# Side-chain changes in a minibinder against barstar

The target is barstar (barnase inhibitor) from Actinomycetes.

Target sequence: MIDLQVRRESRQIVARARGFEWTQELIDLDPAAFPMVAGLCAYLDTVFNQRQIPILLAELERLPTGVIPEPARAEVRRLAALVEEGQHLYLWFCGD

Starting binder: SRRLEEAYQRLLEEVARDPEEVEAIRKVYEKYSDVLERNKTPEEGIEAFGKIVEKALELHRERERARAASQ

Folding the sequences together gives this model.
Amino acid sequence: MIDLQVRRESRQIVARARGFEWTQELIDLDPAAFPMVAGLCAYLDTVFNQRQIPILLAELERLPTGVIPEPARAEVRRLAALVEEGQHLYLWFCGD
Amino acid sequence: SRRLEEAYQRLLEEVARDPEEVEAIRKVYEKYSDVLERNKTPEEGIEAFGKIVEKALELHRERERARAASQ
């Protein structure tokens, strides 16, 4: 499971959401085509700052249908909007 | 790191008779080895890599079981 959180610089969690499974489709995703999403992993944390959010959202829009389920894509968009609208907030993809 | 690469080679030897499992392990090593080395101590990296490989093999075997069941 890769879980979703928005954290302050202090690492205080200010929002969270149910994430998605780390699947074969995500493992197979080409890092050259999807440099932000392809590195996501259930055993690593991945953190994006506000400037990276537009790039991440663009990748999310062009992802093949089976890679991340639509409910999880919706949660990523919701939390990403909090980061874009806030100050000193970070989007966390949390592995174990 | 030499220690992570050694752990990877050891895992390949354990599955050497199954080319698809070898490929599954090789794929995740190539994709995640740099991130593991940047973000973890050698010991933590080896532990995380072991979990990555275990999951990758689990997913591969589930796909193979599903394929066999549909034939």
């Amino acid at each position: 499971m890769i879980d979703l959180q928005v954290r302050r610089e202090s690492r205080q969690i200010v929002a969270r959401a149910r994430g998605f499974e780390w699947t074969q489709e995500l493992i197979d995703l080409d890092p050259a085509a999807f440099p932000m999403v392809a590195g996501l992993c259930a055993y690593l944390d991945t953190v994006f700052n506000q400037r990276q959010i537009p790039i991440l959202l663009a990748e999310l829009e062009r992802l093949p249908t089976g890679v991340i389920p639509e409910p999880a894509r919706a949660e990523v968009r919701r939390l990403a909007a909090l980061v874009e609208e806030g100050q000193h907030l970070y989007l966390w993809f949390c592995g174990d | 790191s030499r220690r992570l690469e050694e752990a990877y080679q050891r895992l390949l030897e354990e599955v050497a008779r199954d080319p698809e499992e070898v490929e599954a392990i090789r794929k995740v090593y190539e994709k995640y080895s740099d991130v593991l080395e940047r973000n973890k101590t050698p010991e933590e990296g080896i532990e995380a890599f072991g979990k990555i490989v275990e999951k990758a093999l689990e997913l591969h075997r589930e796909r193979e079981r599903a394929r066999a069941a549909s034939q």

All structures and shifts in binding described here come from computation, not measurement.

## The binder's loop and helix 3

The first trial makes N39L in a binder loop, where Asn39 has no stable contact with the target. The binder with N39L is predicted to outbind the start and becomes the working design. Leu39 rests against target Leu44, probably helping by burying nonpolar surface.

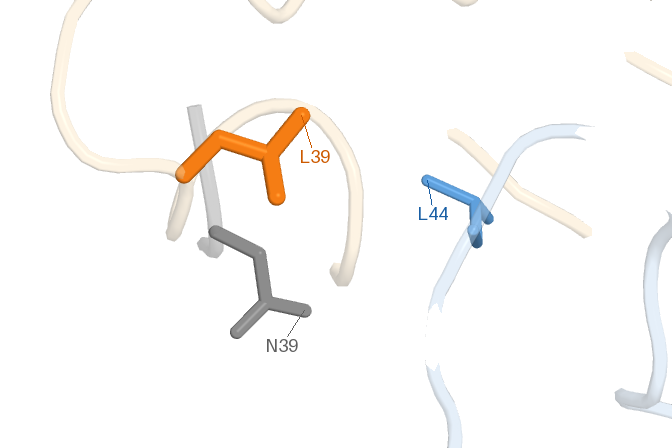
N39L beside target Leu44, with the old side chain gray, the new one orange and target residues blue. Only one of the repeated predictions is pictured each time, with dashes for its possible hydrogen bonds; the text follows the consensus of the predictions, so the two can differ.

A48L and L59Y come together in helix 3, where Ala48 grazes target Tyr43 and Leu44, and Leu59 lies against target Thr23. The modelled interaction loses much of its strength against the working design. Leu48 stays peripheral, while Tyr59 hydrogen-bonds to the backbone of target Trp22 and contacts Trp22, Thr23, Gln24 and Ile27. Binder Lys55 loses target Tyr43, so the added bulk may shift the helix, though neither change is isolated.

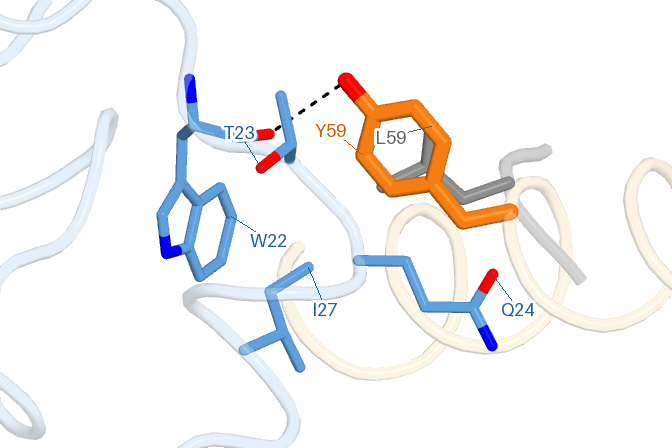
L59Y with target Trp22, Thr23, Gln24 and Ile27.

L59N alone replaces the leucine on target Thr23. This variant is expected to show far weaker binding than the working design. No reliable complex emerges, but a short, polar side chain is likely a poor substitute for leucine's nonpolar packing.

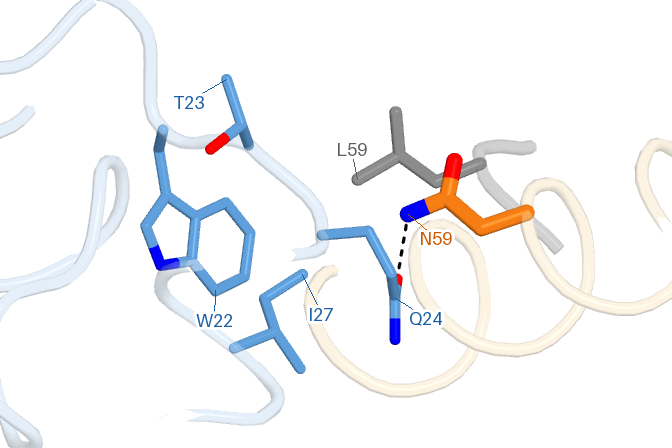
L59N with target Trp22, Thr23, Gln24 and Ile27.

L39R and L59Q replace the leucines touching target Leu44 and Thr23, respectively. The binder with both is predicted to underperform the working design by a wide margin. Its placement is uncertain, and losing either nonpolar contact could be responsible.

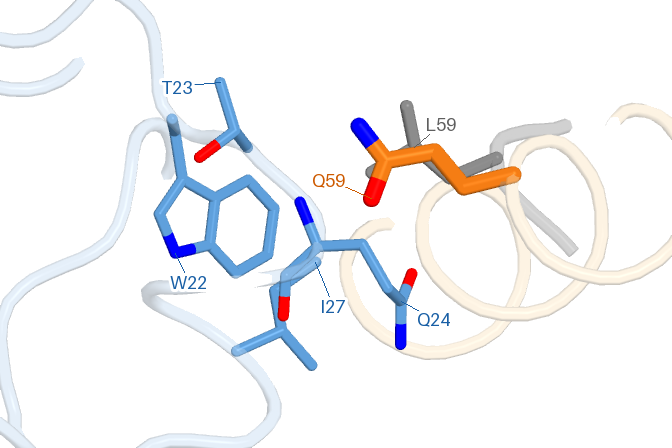
L59Q with target Trp22, Thr23, Gln24 and Ile27.

I52Y alters a helix 3 residue nestled against target Trp22, Cys41 and Tyr43. The computed interaction is far weaker than that of the working design. The new contacts cannot be assigned, but tyrosine may be too large for the space isoleucine fills.

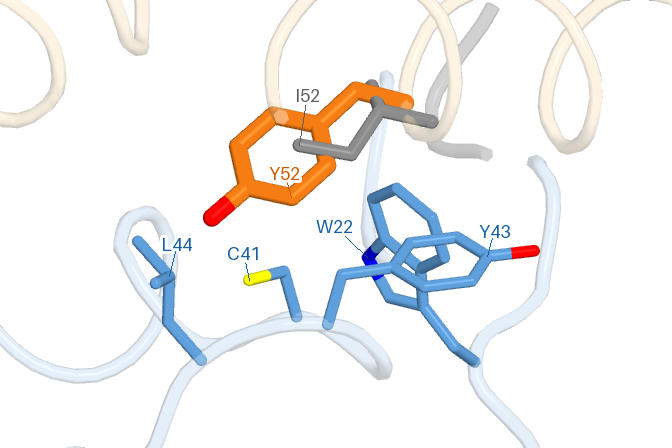
I52Y with target Trp22, Cys41, Tyr43 and Leu44.

## Along the binder's helix 2

A24Q and V35K change Ala24, which has no lasting target contact, and Val35, which leans on target Leu44. The variant is expected to bind more strongly than the working design, and both changes are carried forward. Binder Gln24 hydrogen-bonds to target Gln24. Lys35 keeps the Leu44 contact and adds hydrogen bonds to target Thr46 and the Gly39 backbone, apparently packing with its carbon chain while its amine reaches polar partners. Binder Lys27, Tyr32 and Leu36 also gain contacts with target Ile27, Trp22 and Leu44, respectively. Each change's share of the gain is unknown.

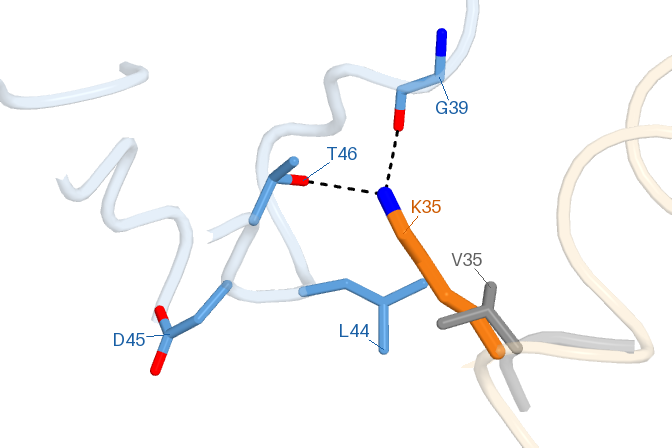
V35K with target Gly39, Leu44, Asp45 and Thr46.

The next trial combines K31E and K51R. Lys31 hydrogen-bonds to the target backbone at Leu26, Ile27 and Ala38, while Lys51, in helix 3, lies against target Tyr43. The binder with this pair is predicted to fall far short of the working design. It has no dependable bound model. Glutamate cannot donate hydrogen bonds to backbone carbonyls as lysine does, making K31E the likelier cause, although K51R may contribute.

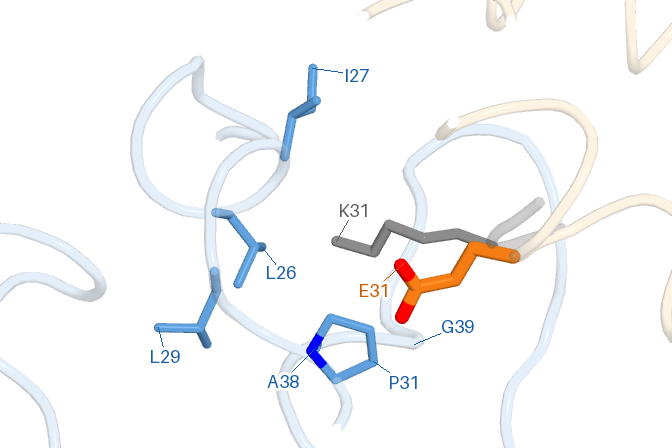
K31E, overlaid on the earlier design's pose, with target Leu26, Ile27, Leu29 and Ala38.

K31R changes the same lysine, alongside R63A in helix 3, where Arg63 touches target Gln24 and forms a salt bridge with Asp28. The modelled interaction roughly keeps the strength of the working design, which stays unchanged. Arg31 preserves the backbone bonds and adds one to target Leu29, Ala63 makes no steady contact, and binder Tyr32 loses its hydrogen bond to target Trp22. Position 31 seems to accept either positively charged donor, though gains and losses could be cancelling.

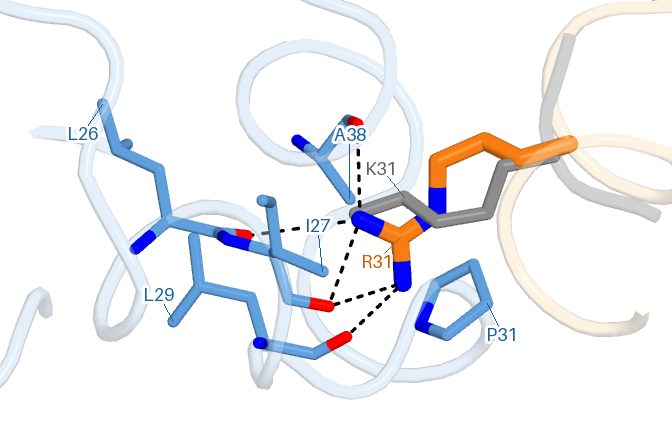
K31R with target Leu26, Ile27, Leu29 and Ala38.

## Around target Tyr43 and Leu44

K40W and K55Q replace loop residue Lys40, which only brushes target Leu44, and Lys55, which lies across target Trp22 and Tyr43. The variant is expected to bind on par with the working design and is not adopted. Trp40 finds no stable partner, while Gln55 keeps both aromatic contacts, suggesting that they need no positive charge. Hydrogen bonds from binder Tyr32 to the target Ala38 backbone and from the binder His60 backbone to target Gln24 disappear at little apparent cost.

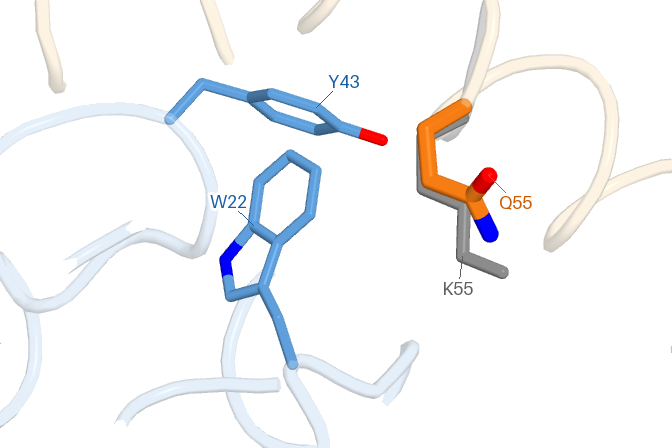
K55Q with target Trp22 and Tyr43.

K35I removes the lysine that reaches target Gly39, Leu44 and Thr46. The binder with K35I is predicted to underperform the working design. Ile35 merely skims Gly39 and Leu44, and binder Lys27 loses target Ile27. This suggests that lysine's length and hydrogen bonds matter more here than hydrophobicity.

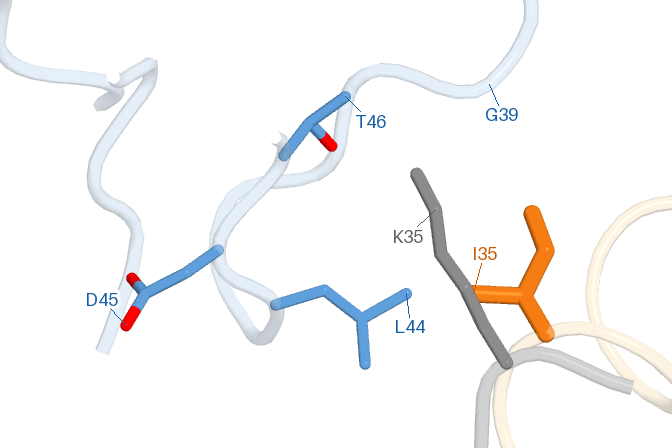
K35I with target Gly39, Leu44, Asp45 and Thr46.

L39F is paired with A56E. In the current model, Leu39 only grazes target Asp45, and Ala56, in helix 3, lightly touches target Gln24 and Ile27. The computed interaction weakens sharply against the working design. With no trustworthy placement, contacts cannot explain the loss, though a bulky ring in the loop or a charge near Ile27 could fit poorly.

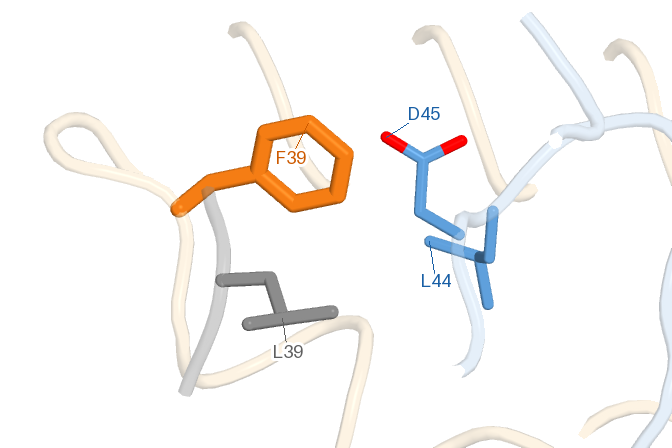
L39F, overlaid on the earlier design's pose, with target Leu44 and Asp45.

L36P changes a helix 2 leucine that sits against target Leu44. The variant is expected to show weaker binding than the working design. Pro36 holds no steady contact, and the bond between the binder His60 backbone and target Gln24 is lost. Besides removing packing, proline may distort the helix because it lacks a backbone amide hydrogen.

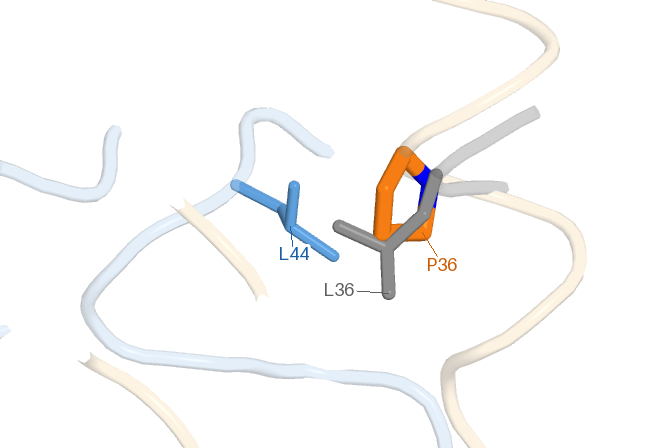
L36P with target Leu44.

## The contact face of helix 3

D34G and R63L replace Asp34, a helix 2 residue with no consistent target partner, and Arg63, which contacts target Gln24 and Asp28. The binder with both is predicted to outbind the working design and takes its place. Gly34 has no partner either, and Leu63 keeps the Gln24 contact without the salt bridge. Binder Tyr32 and His60 lose their hydrogen bonds to target Ala38 and Gln24. The contacts do not explain the gain, and neither change can be credited alone.

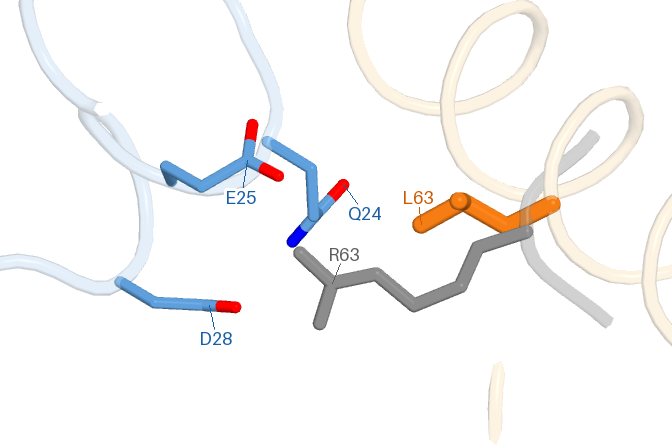
R63L with target Gln24, Glu25 and Asp28.

I52K replaces the isoleucine now set against target Trp22, Cys41, Tyr43 and Leu44. The modelled interaction loses a great deal of strength against the working design. No convincing bound arrangement is found, plausibly because burying a charge in this nonpolar patch is costly.

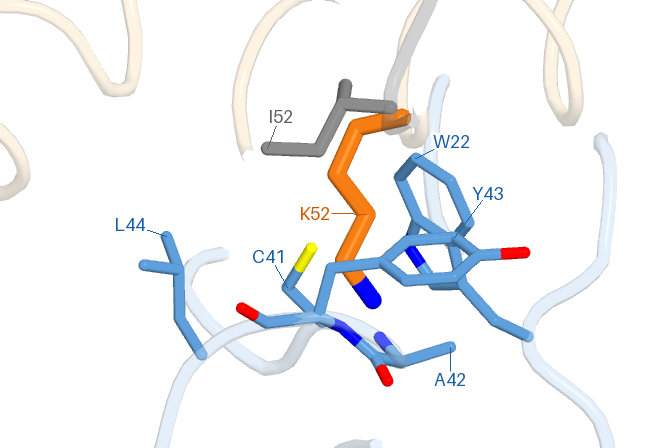
I52K, overlaid on the earlier design's pose, with target Trp22, Cys41, Tyr43 and Leu44.

K51Q and L59P alter the residues resting on target Tyr43 and Thr23, respectively. The variant is expected to bind far more weakly than the working design. Gln51 retains Tyr43, while Pro59 meets target Gln24 instead of Thr23. Binder Gln24, Lys27 and Tyr32 lose their polar links to target Gln24, Asp28 and Trp22. Distortion of helix 3 by proline is the likelier explanation, although K51Q is not tested separately.

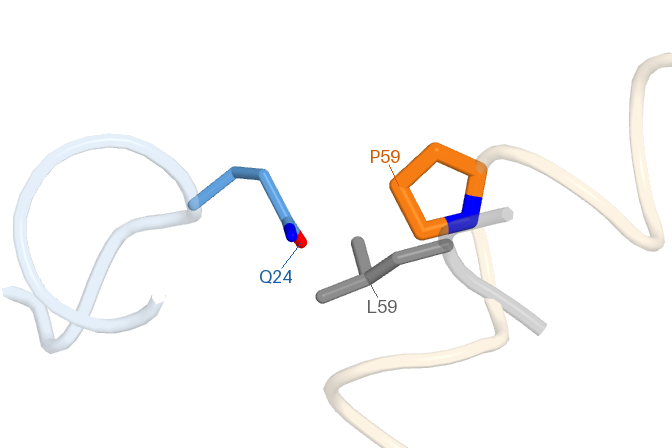
L59P with target Gln24, the old binder overlaid on the new pose.

L59M exchanges the leucine on target Thr23 for methionine. The binder with L59M is predicted to roughly match the working design, so Leu59 stays. Met59 contacts target Trp22, Thr23 and Ile27. A flexible nonpolar chain of similar size seems to serve as well as leucine, with no evident benefit from the extra contacts.

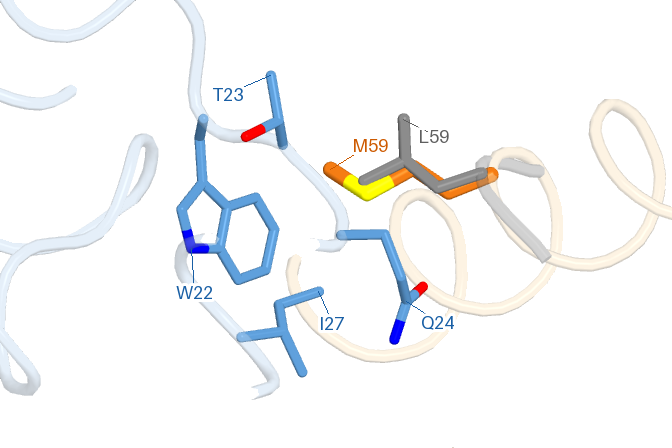
L59M with target Trp22, Thr23, Gln24 and Ile27.

## The whole interface

The best design carries A24Q, D34G, V35K, N39L and R63L, and is predicted to bind far better than the start.

Final binder: SRRLEEAYQRLLEEVARDPEEVEQIRKVYEKYSGKLERLKTPEEGIEAFGKIVEKALELHRELERARAASQ

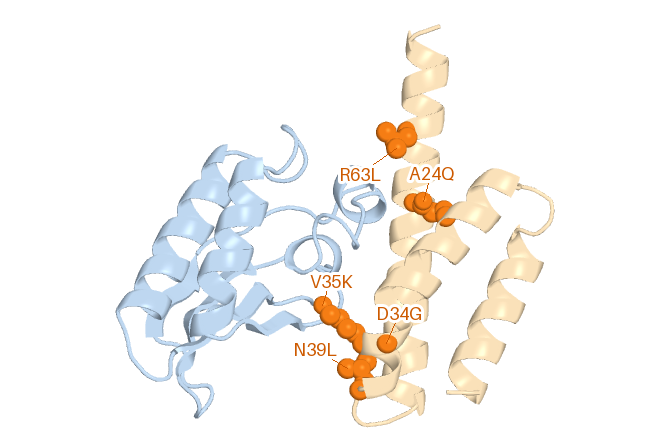
The final complex, with the target pale blue, the binder pale orange and side chains that differ from the start as orange spheres.

The predictions favor a binder that covers target Trp22, Cys41, Tyr43 and Leu44 with well-fitting nonpolar groups. Binder Ile52 and Tyr32 occupy this patch, with Tyr32 also hydrogen-bonding to Trp22 and the Leu40 backbone. Binder Leu36 and Leu39 cover Leu44, and position 59 suits leucine or methionine against target Thr23.

Around that packing, the predictions favor long hydrogen-bond donors: lysine, or possibly arginine, at binder position 31 for the target backbone, and lysine at 35 for target Gly39 and Thr46. Binder Gln24 and Lys27 pair with target Gln24 and Asp28. Binder positions 40 and 55 appear tolerant, and 63 seems not to need its salt bridge. The changes to avoid are tyrosine or lysine at 52, asparagine at 59, isoleucine at 35 and proline in the contacting helices. Paired changes also cast doubt on glutamate at 31 or 56, arginine or phenylalanine at 39, and glutamine or tyrosine at 59.